Researcher: Methionine stands out at this site, recurring in both its helices and its loops. The target is a MarR family transcriptional regulator from Eubacterium, and the design is a 63-residue minibinder.

Target: MDDKKKYYEEKAKELLNFNMMAKQSKMSDNLHKMARGEAIMLECLAHSDNGLMPNEIAKSAHVSTARVAAFLKAVEKKGYIQRISLEGDRRKVNIVLTDIGWDAVKDRRERMLKGVVAYLERLGEEDTENLLRILEKTRTIMKENNDMKGKQ

Starting binder: MSLSELIKEFFEKLEKAKNEEELEKALPILSRILRKIFKDDKDIDDDDIDLMAFLILRYIVSS

Predicted starting complex, target first:
Amino acid sequence: MDDKKKYYEEKAKELLNFNMMAKQSKMSDNLHKMARGEAIMLECLAHSDNGLMPNEIAKSAHVSTARVAAFLKAVEKKGYIQRISLEGDRRKVNIVLTDIGWDAVKDRRERMLKGVVAYLERLGEEDTENLLRILEKTRTIMKENNDMKGKQ
Amino acid sequence: MSLSELIKEFFEKLEKAKNEEELEKALPILSRILRKIFKDDKDIDDDDIDLMAFLILRYIVSS
């Protein structure tokens, strides 16, 4: 991997942080309540060591238990997950990714990172840095707005 | 419509957002921007675009 490709990969990974367990601000926690879809819940499973119980998926992805039930039904049909009893207790069932599920997660990550890297390469180093600087300035503006809302 | 108009609308919505409902309205605009950026990339589908929009918005609003 040459140095320029590594630079763009680092910047793409900064923008596309797939870790759903990362520490978050109050504003980004509210954004998580808006997040929906199969891909986010699969990423939550991908970052667990031993899988998650359905209620843990709901907490990590900030979605209702009804939405988790629909998700589990859909991805089980696709072969992406399996259910595993922990320590022989049938009442405590963890959801884990199968090999097919892991491949689906990795393929999505690779497509997304490759796409963003290719776009940043077309921008060039100077415009990539300017884009990130503008986004960081926007973070400051959003923090100021959030602080003002908190005082009301 | 144009990419520049969408970008302007996106940042205006972010700056003016007062609550979760208003912030949520910025996500579809970001998805439209990303679709224009990646329109010729046959490997990037709509689900990829929507996840990408969420991750980038989270990056912007995280401290």
């Amino acid at each position: 991997m040459d140095d320029k490709k590594k630079y763009y990969e680092e910047k793409a990974k900064e923008l596309l942080n797939f870790n759903m367990m990362a520490k978050q601000s109050k504003m980004s926690d509210n954004l998580h309540k808006m997040a929906r879809g199969e891909a986010i819940m699969l990423e939550c499973l991908a970052h667990s060591d031993n899988g998650l119980m359905p209620n843990e998926i709901a907490k990590s992805a900030h979605v209702s238990t009804a939405r988790v039930a629909a998700f589990l039904k859909a991805v089980e049909k696709k072969g992406y997950i399996q259910r595993i009893s922990l320590e022989g207790d049938r009442r405590k069932v963890n959801i884990v990714l199968t090999d097919i599920g892991w491949d689906a997660v990795k393929d999505r990550r690779e497509r997304m990172l490759k796409g963003v890297v290719a776009y940043l390469e077309r921008l060039g180093e100077e415009d990539t840095e300017n884009l990130l600087r503008i986004l960081e300035k926007t973070r400051t503006i959003m923090k100021e707005n959030n602080d003002m809302k908190g005082k009301q | 419509m144009s990419l520049s108009e969408l970008i302007k609308e996106f940042f205006e919505k972010l700056e003016k957002a007062k609550n979760e409902e208003e912030l949520e309205k910025a996500l579809p605009i970001l998805s439209r921007i990303l679709r224009k950026i990646f329109k010729d990339d046959k490997d990037i589908d709509d689900d990829d675009i929507d996840l990408m929009a969420f991750l980038i918005l989270r990056y912007i609003v995280s401290s």

Modeller: None of these binders has been made or assayed; structures and outcomes alike are predictions. Each variant is built on the running best and compared with it. Edited residues are the binder's, and the residues they contact are the target's.

Researcher: L27, in helix 2, grazes target L31. What does L27F do to binding?

Modeller: It leaves predicted binding about unchanged and is not kept. The ring rests on target M34, but gains and losses elsewhere may cancel out.

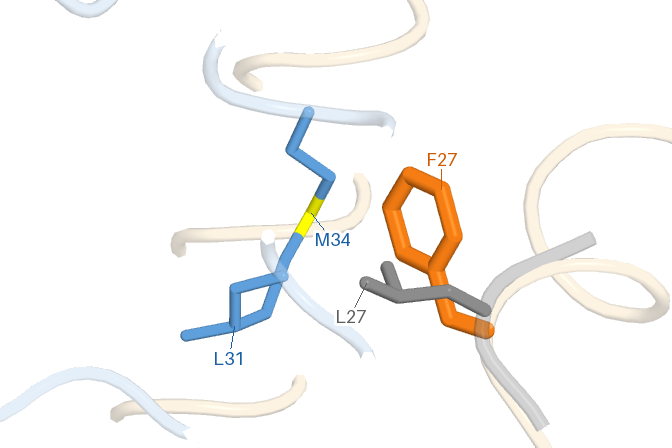
L27F beside target L31 and M34, with the old side chain gray, the new one orange and target residues blue. These views use one predicted model apiece and draw its polar contacts as dashes; only those that persist from model to model count as bonds in the text.

Researcher: Summarise L14F/E24M/I44L. L14 in helix 1 brushes target T138 and M142, E24 in helix 2 meets M34, and loop residue I44 lies against R111.

Modeller: Greatly reduced binding is predicted. No reliable pose emerges, so the cause cannot be traced.

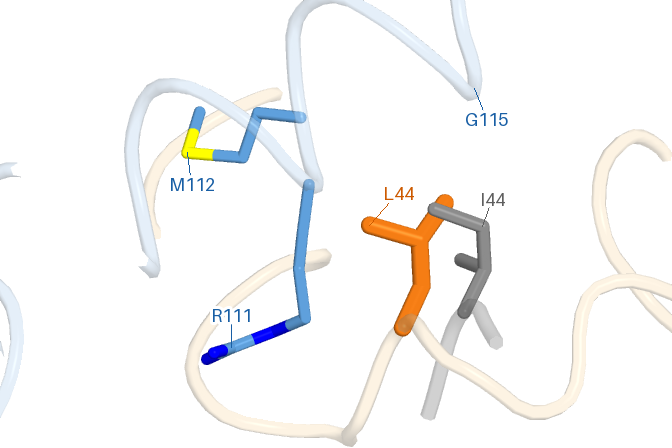
I44L with target R111, M112 and G115.

Researcher: I37, in helix 2, leans on target Y119. Is I37K a gain-of-binding variant?

Modeller: No, predicted binding falls sharply. Lysine still reaches Y119, but the pose shifts. A branched, nonpolar side chain probably fits that ring better than a flexible, charged one.

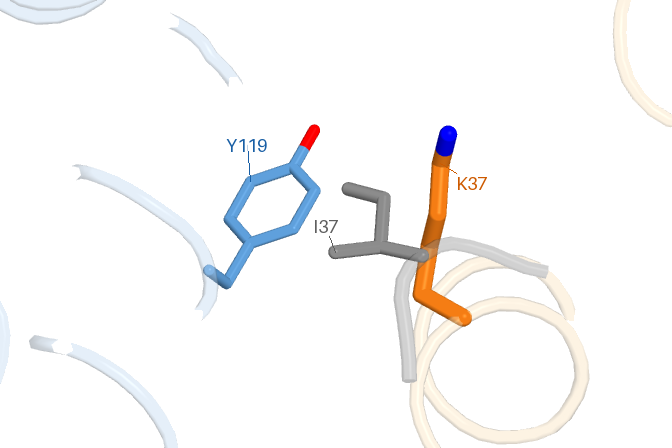
I37K beside target Y119.

Researcher: Is I37L/L51M/I56V deleterious? Besides I37 on Y119, it changes two helix 3 residues: L51, against target F18, A39, R108 and M112, and I56, near L15 and L16.

Modeller: Yes, severely so in the prediction. Leucine keeps Y119, valine skims L15, and methionine trades F18 and R108 for M21, I40 and E43. All remain hydrophobic, suggesting that shape matters, though no single edit can be blamed.

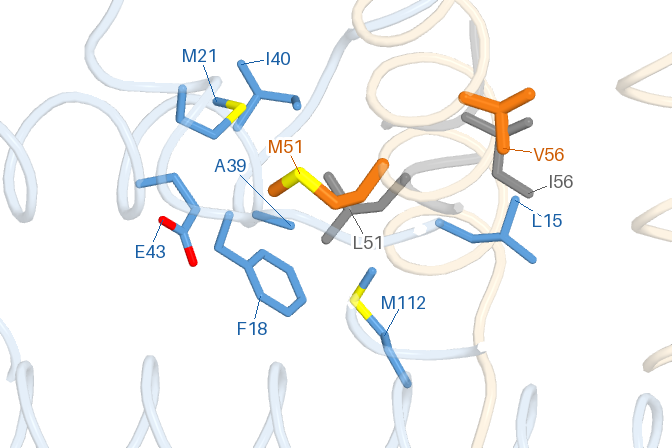
L51M and I56V among target L15, F18, M21, A39, I40, E43 and M112.

Researcher: R58, in helix 3, hydrogen-bonds to the backbone of target N17 and N19. Is R58K stronger, weaker or unchanged?

Modeller: Stronger, by prediction, and it becomes the running best. The pose shifts, with lysine bonding to the backbone of M20 and K23 and lying against M20 and M27. The shorter side chain may sit more comfortably against this target loop.

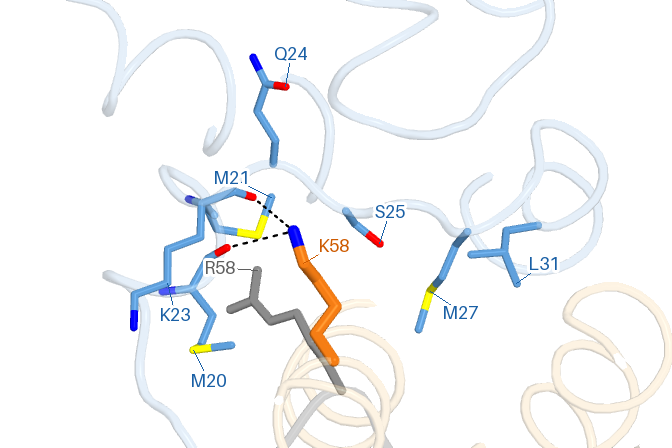
R58K with target M20, K23, S25 and M27.

Researcher: Y59, in helix 3, now hydrogen-bonds to target E136 and, through its own backbone, to R139. Explain what Y59W does.

Modeller: It impairs predicted binding. Tryptophan touches L135, E136 and R139 but loses the E136 hydrogen bond, and binder E24 lets go of target S28. The larger ring may disturb the binder's seating.

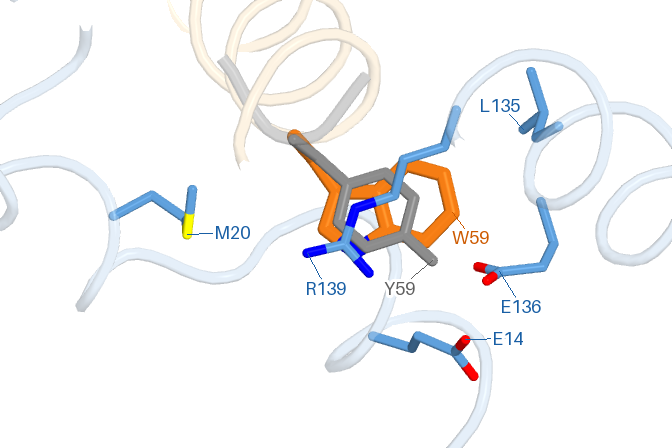
Y59W with target L135, E136 and R139.

Researcher: Loop residue D45 forms a salt bridge with target R108. What is the consequence of D45Y?

Modeller: Reduced binding in the model. Tyrosine lies against R111 instead, which probably fails to repay the lost charge pair.

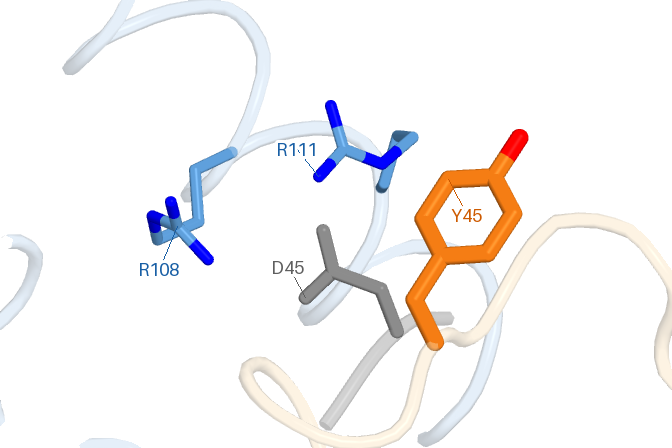
D45Y with target R108 and R111.

Researcher: Does P28E/L55I gain binding? P28, in helix 2, has no consistent partner, while L55, in helix 3, contacts target L16, F18 and M21.

Modeller: No, it is predicted to be neutral and is set aside. Glutamate finds no steady partner and isoleucine keeps the same neighbours, which may explain why.

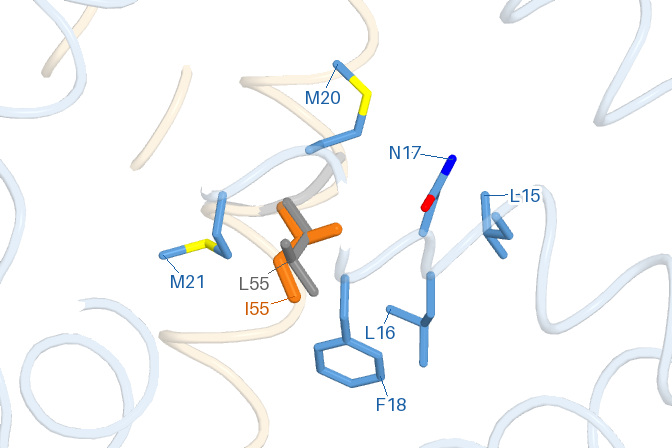
L55I with target L16, F18 and M21.

Researcher: Is E24R/D50E harmful? E24 hydrogen-bonds to target S28 and touches L31; D50, in helix 3, grazes M34 and I40.

Modeller: Yes, predicted binding weakens. Arginine moves to M34, and glutamate only skims R36, G37 and I40. Losing the S28 bonds may contribute, but the edits are not separated.

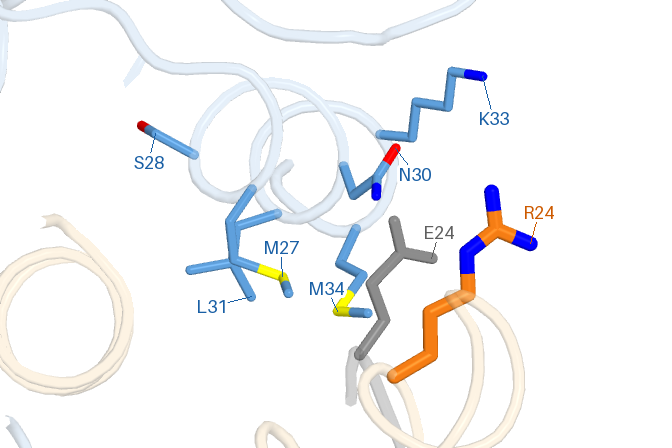
E24R with target S28, L31 and M34.

Researcher: I44 now sits at the fringe of target R111, M112 and G115. How would you classify I44R?

Modeller: As a much weaker predicted binder. Arginine contacts G115 and bonds to the R111 backbone, but binder L51, F54 and K58 each lose a contact. Positive charge beside R111 may be unfavorable.

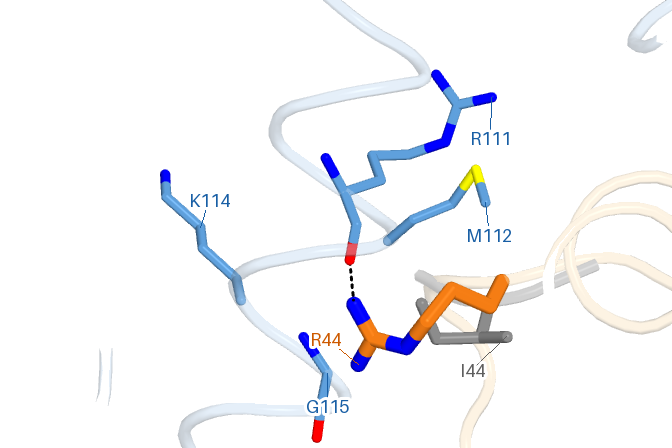
I44R with target R111, M112, K114 and G115.

Researcher: Back to Y59 and its bonds to target E136 and R139. What does Y59R do?

Modeller: It leaves computed binding about the same and is not kept. A new salt bridge with target E14 may compensate for the lost bonds.

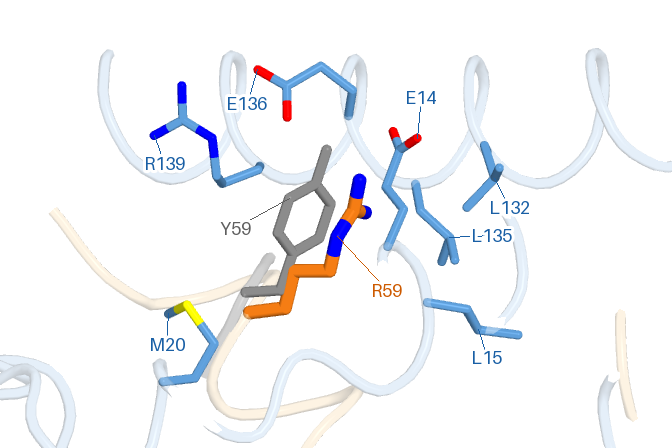
Y59R with target E14, E136 and R139.

Researcher: Summarise L27F/D47E/I60L. L27 now contacts target L31 and M34. In helix 3, D47 hardly reaches G37, E38, A39 and R108, and I60 rests on L135 and T138.

Modeller: Enhanced binding is predicted, making this the running best. Phenylalanine covers M34 and A35, leucine adds R139, and glutamate meets E38 and hydrogen-bonds to the A39 backbone. Its extra carbon plausibly supplies the reach, though the credit belongs to the group.

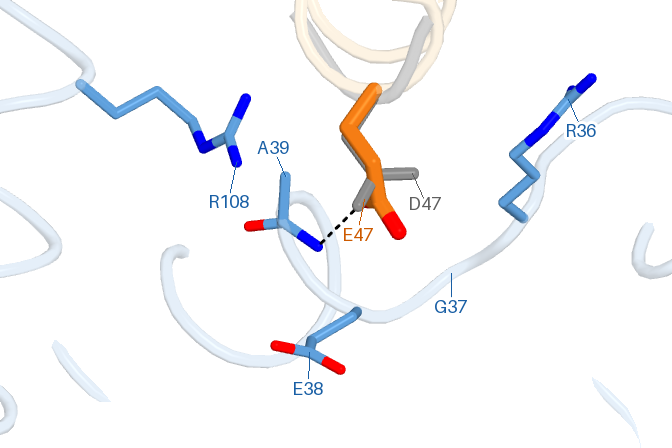
D47E with target G37, E38, A39 and R108.

Researcher: Should I37F/F54L/K58M count as a gain? I37 touches target Y119; F54, in helix 3, sits among M21, M27, L31, I40 and H62; and K58 bonds to the M20 and K23 backbone.

Modeller: No, a large loss is predicted, with no dependable pose. Leucine may underfill the pocket and methionine cannot donate lysine's hydrogen bonds, but no contacts are available to confirm either idea.

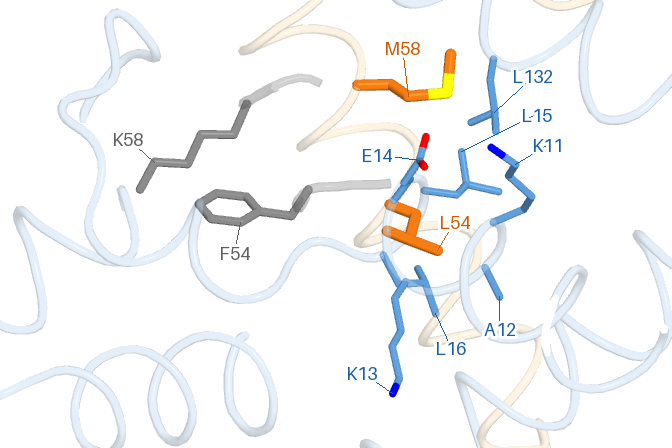
F54L and K58M, with the variant laid onto the earlier design's pose, beside target K11 through L16 and L132.

Researcher: Is E15F/L55I deleterious? E15, in helix 1, brushes target N145, and L55 now contacts F18 and M21.

Modeller: No, it is predicted to be advantageous and becomes the running best. Phenylalanine settles on T138, I141 and M142, while isoleucine adds L16, N17 and M20. Burying more nonpolar surface probably helps. L55I appears earlier in a neutral pair, but on another background, so neither edit is isolated.

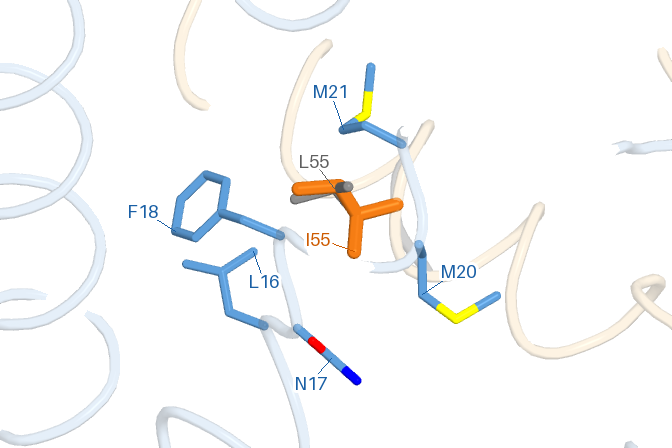
L55I with target L16, N17, F18, M20 and M21.

Researcher: Is E24R/I44L/D50E stronger, weaker or unchanged? E24 bonds to target S28 and touches M34; I44 grazes R111, M112 and G115; and D50 meets A35 and bonds to the R36 backbone.

Modeller: Essentially unchanged in the prediction, so the running best stands. Arginine bonds to the N30 backbone, leucine rests on R111 and M112, and glutamate preserves aspartate's contacts. These hydrogen bonds may explain why E24R/D50E is tolerated here.

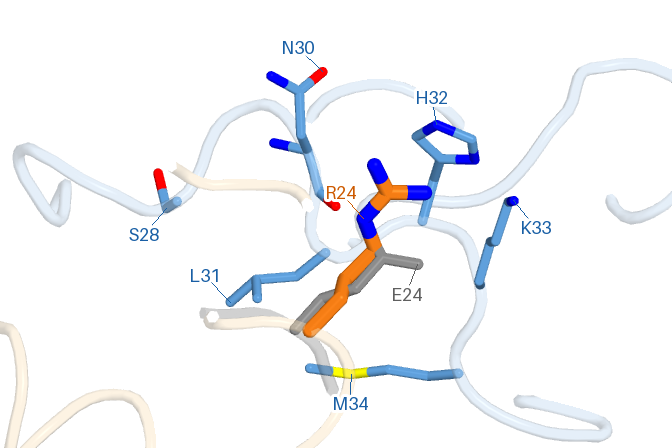
E24R with target S28, N30, L31 and M34.

Researcher: The backbone of loop residue K18 bonds to target K149, and terminal S63 skims R139. What does K18E/S63N do?

Modeller: Expected binding stays about level, and neither edit is kept. Glutamate loses that bond and only brushes K149, while asparagine grazes K23, R139 and K143. Both positions seem peripheral.

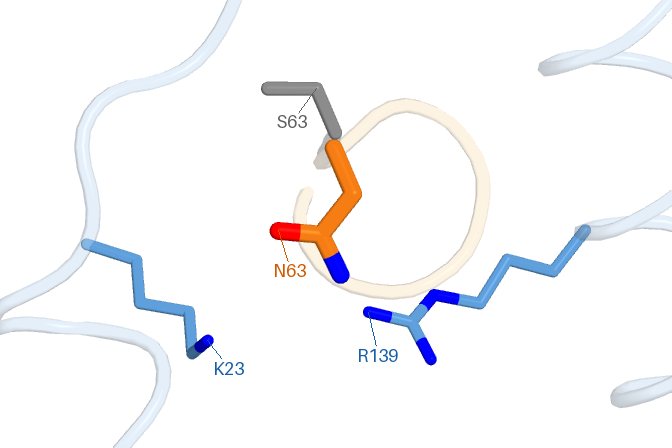
S63N with target K23 and R139.

Researcher: What follows from D43E/I44L/S63N? Loop residues D43 and I44 lightly touch target R111, with I44 also near M112 and G115, and S63 is near R139.

Modeller: Predicted binding is about unaltered, so these edits are dropped. Binder E43 and N63 bond through their backbones to R111 and R139 respectively, and leucine meets M112. Binder M52 loses M112, perhaps offsetting the gains.

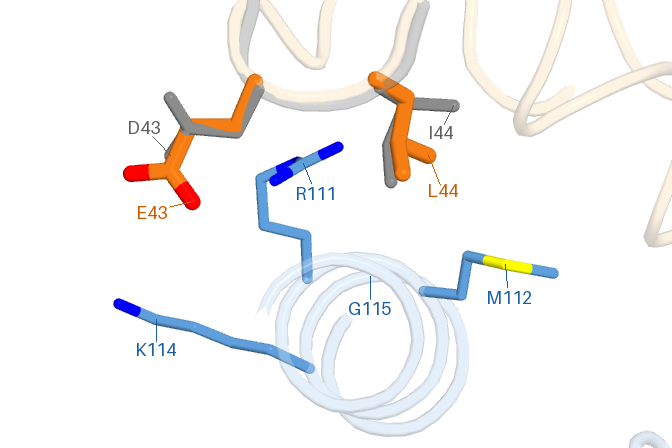
I44L and D43E with target R111, M112, K114 and G115.

Researcher: Which design is best overall?

Modeller: The one carrying E15F/L27F/D47E/L55I/R58K/I60L. It is predicted to bind far better than the start, with a confidently modelled interface.

Final binder: MSLSELIKEFFEKLFKAKNEEELEKAFPILSRILRKIFKDDKDIDDEDIDLMAFIILKYLVSS

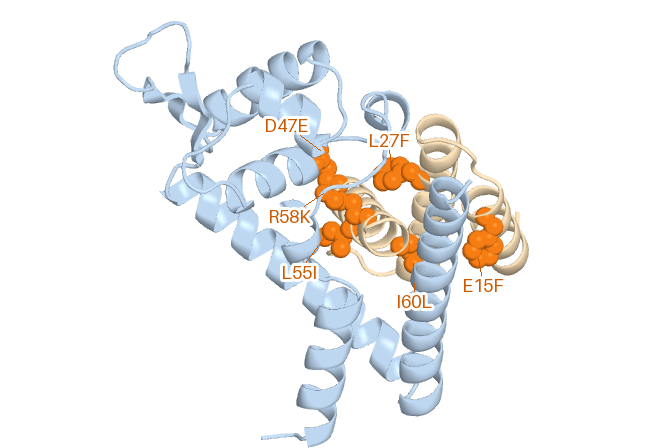
The final complex, with the target pale blue, the binder pale orange and side chains that differ from the start as orange spheres.

Researcher: What does this target want from a binder?

Modeller: The predictions favor a hydrophobic face on helix 3, with binder L51, M52, F54 and I55 against the methionine-rich surface and L60 on target L135 and T138. Around it, binder F15 covers target I141 and M142, binder F27 covers target M34, and binder I37 and F38 meet target Y119.

The favored polar anchors are binder K58 and E47, bonding to target backbone, and the acidic D45 and D48, pairing with target R108. Of the retained edits, only R58K shows a predicted benefit alone.

The predictions argue against positive charge at binder positions 37 and 44, tyrosine at 45 and tryptophan at 59. Reshaping L51 or F54 also looks risky, though that evidence comes only from combined edits.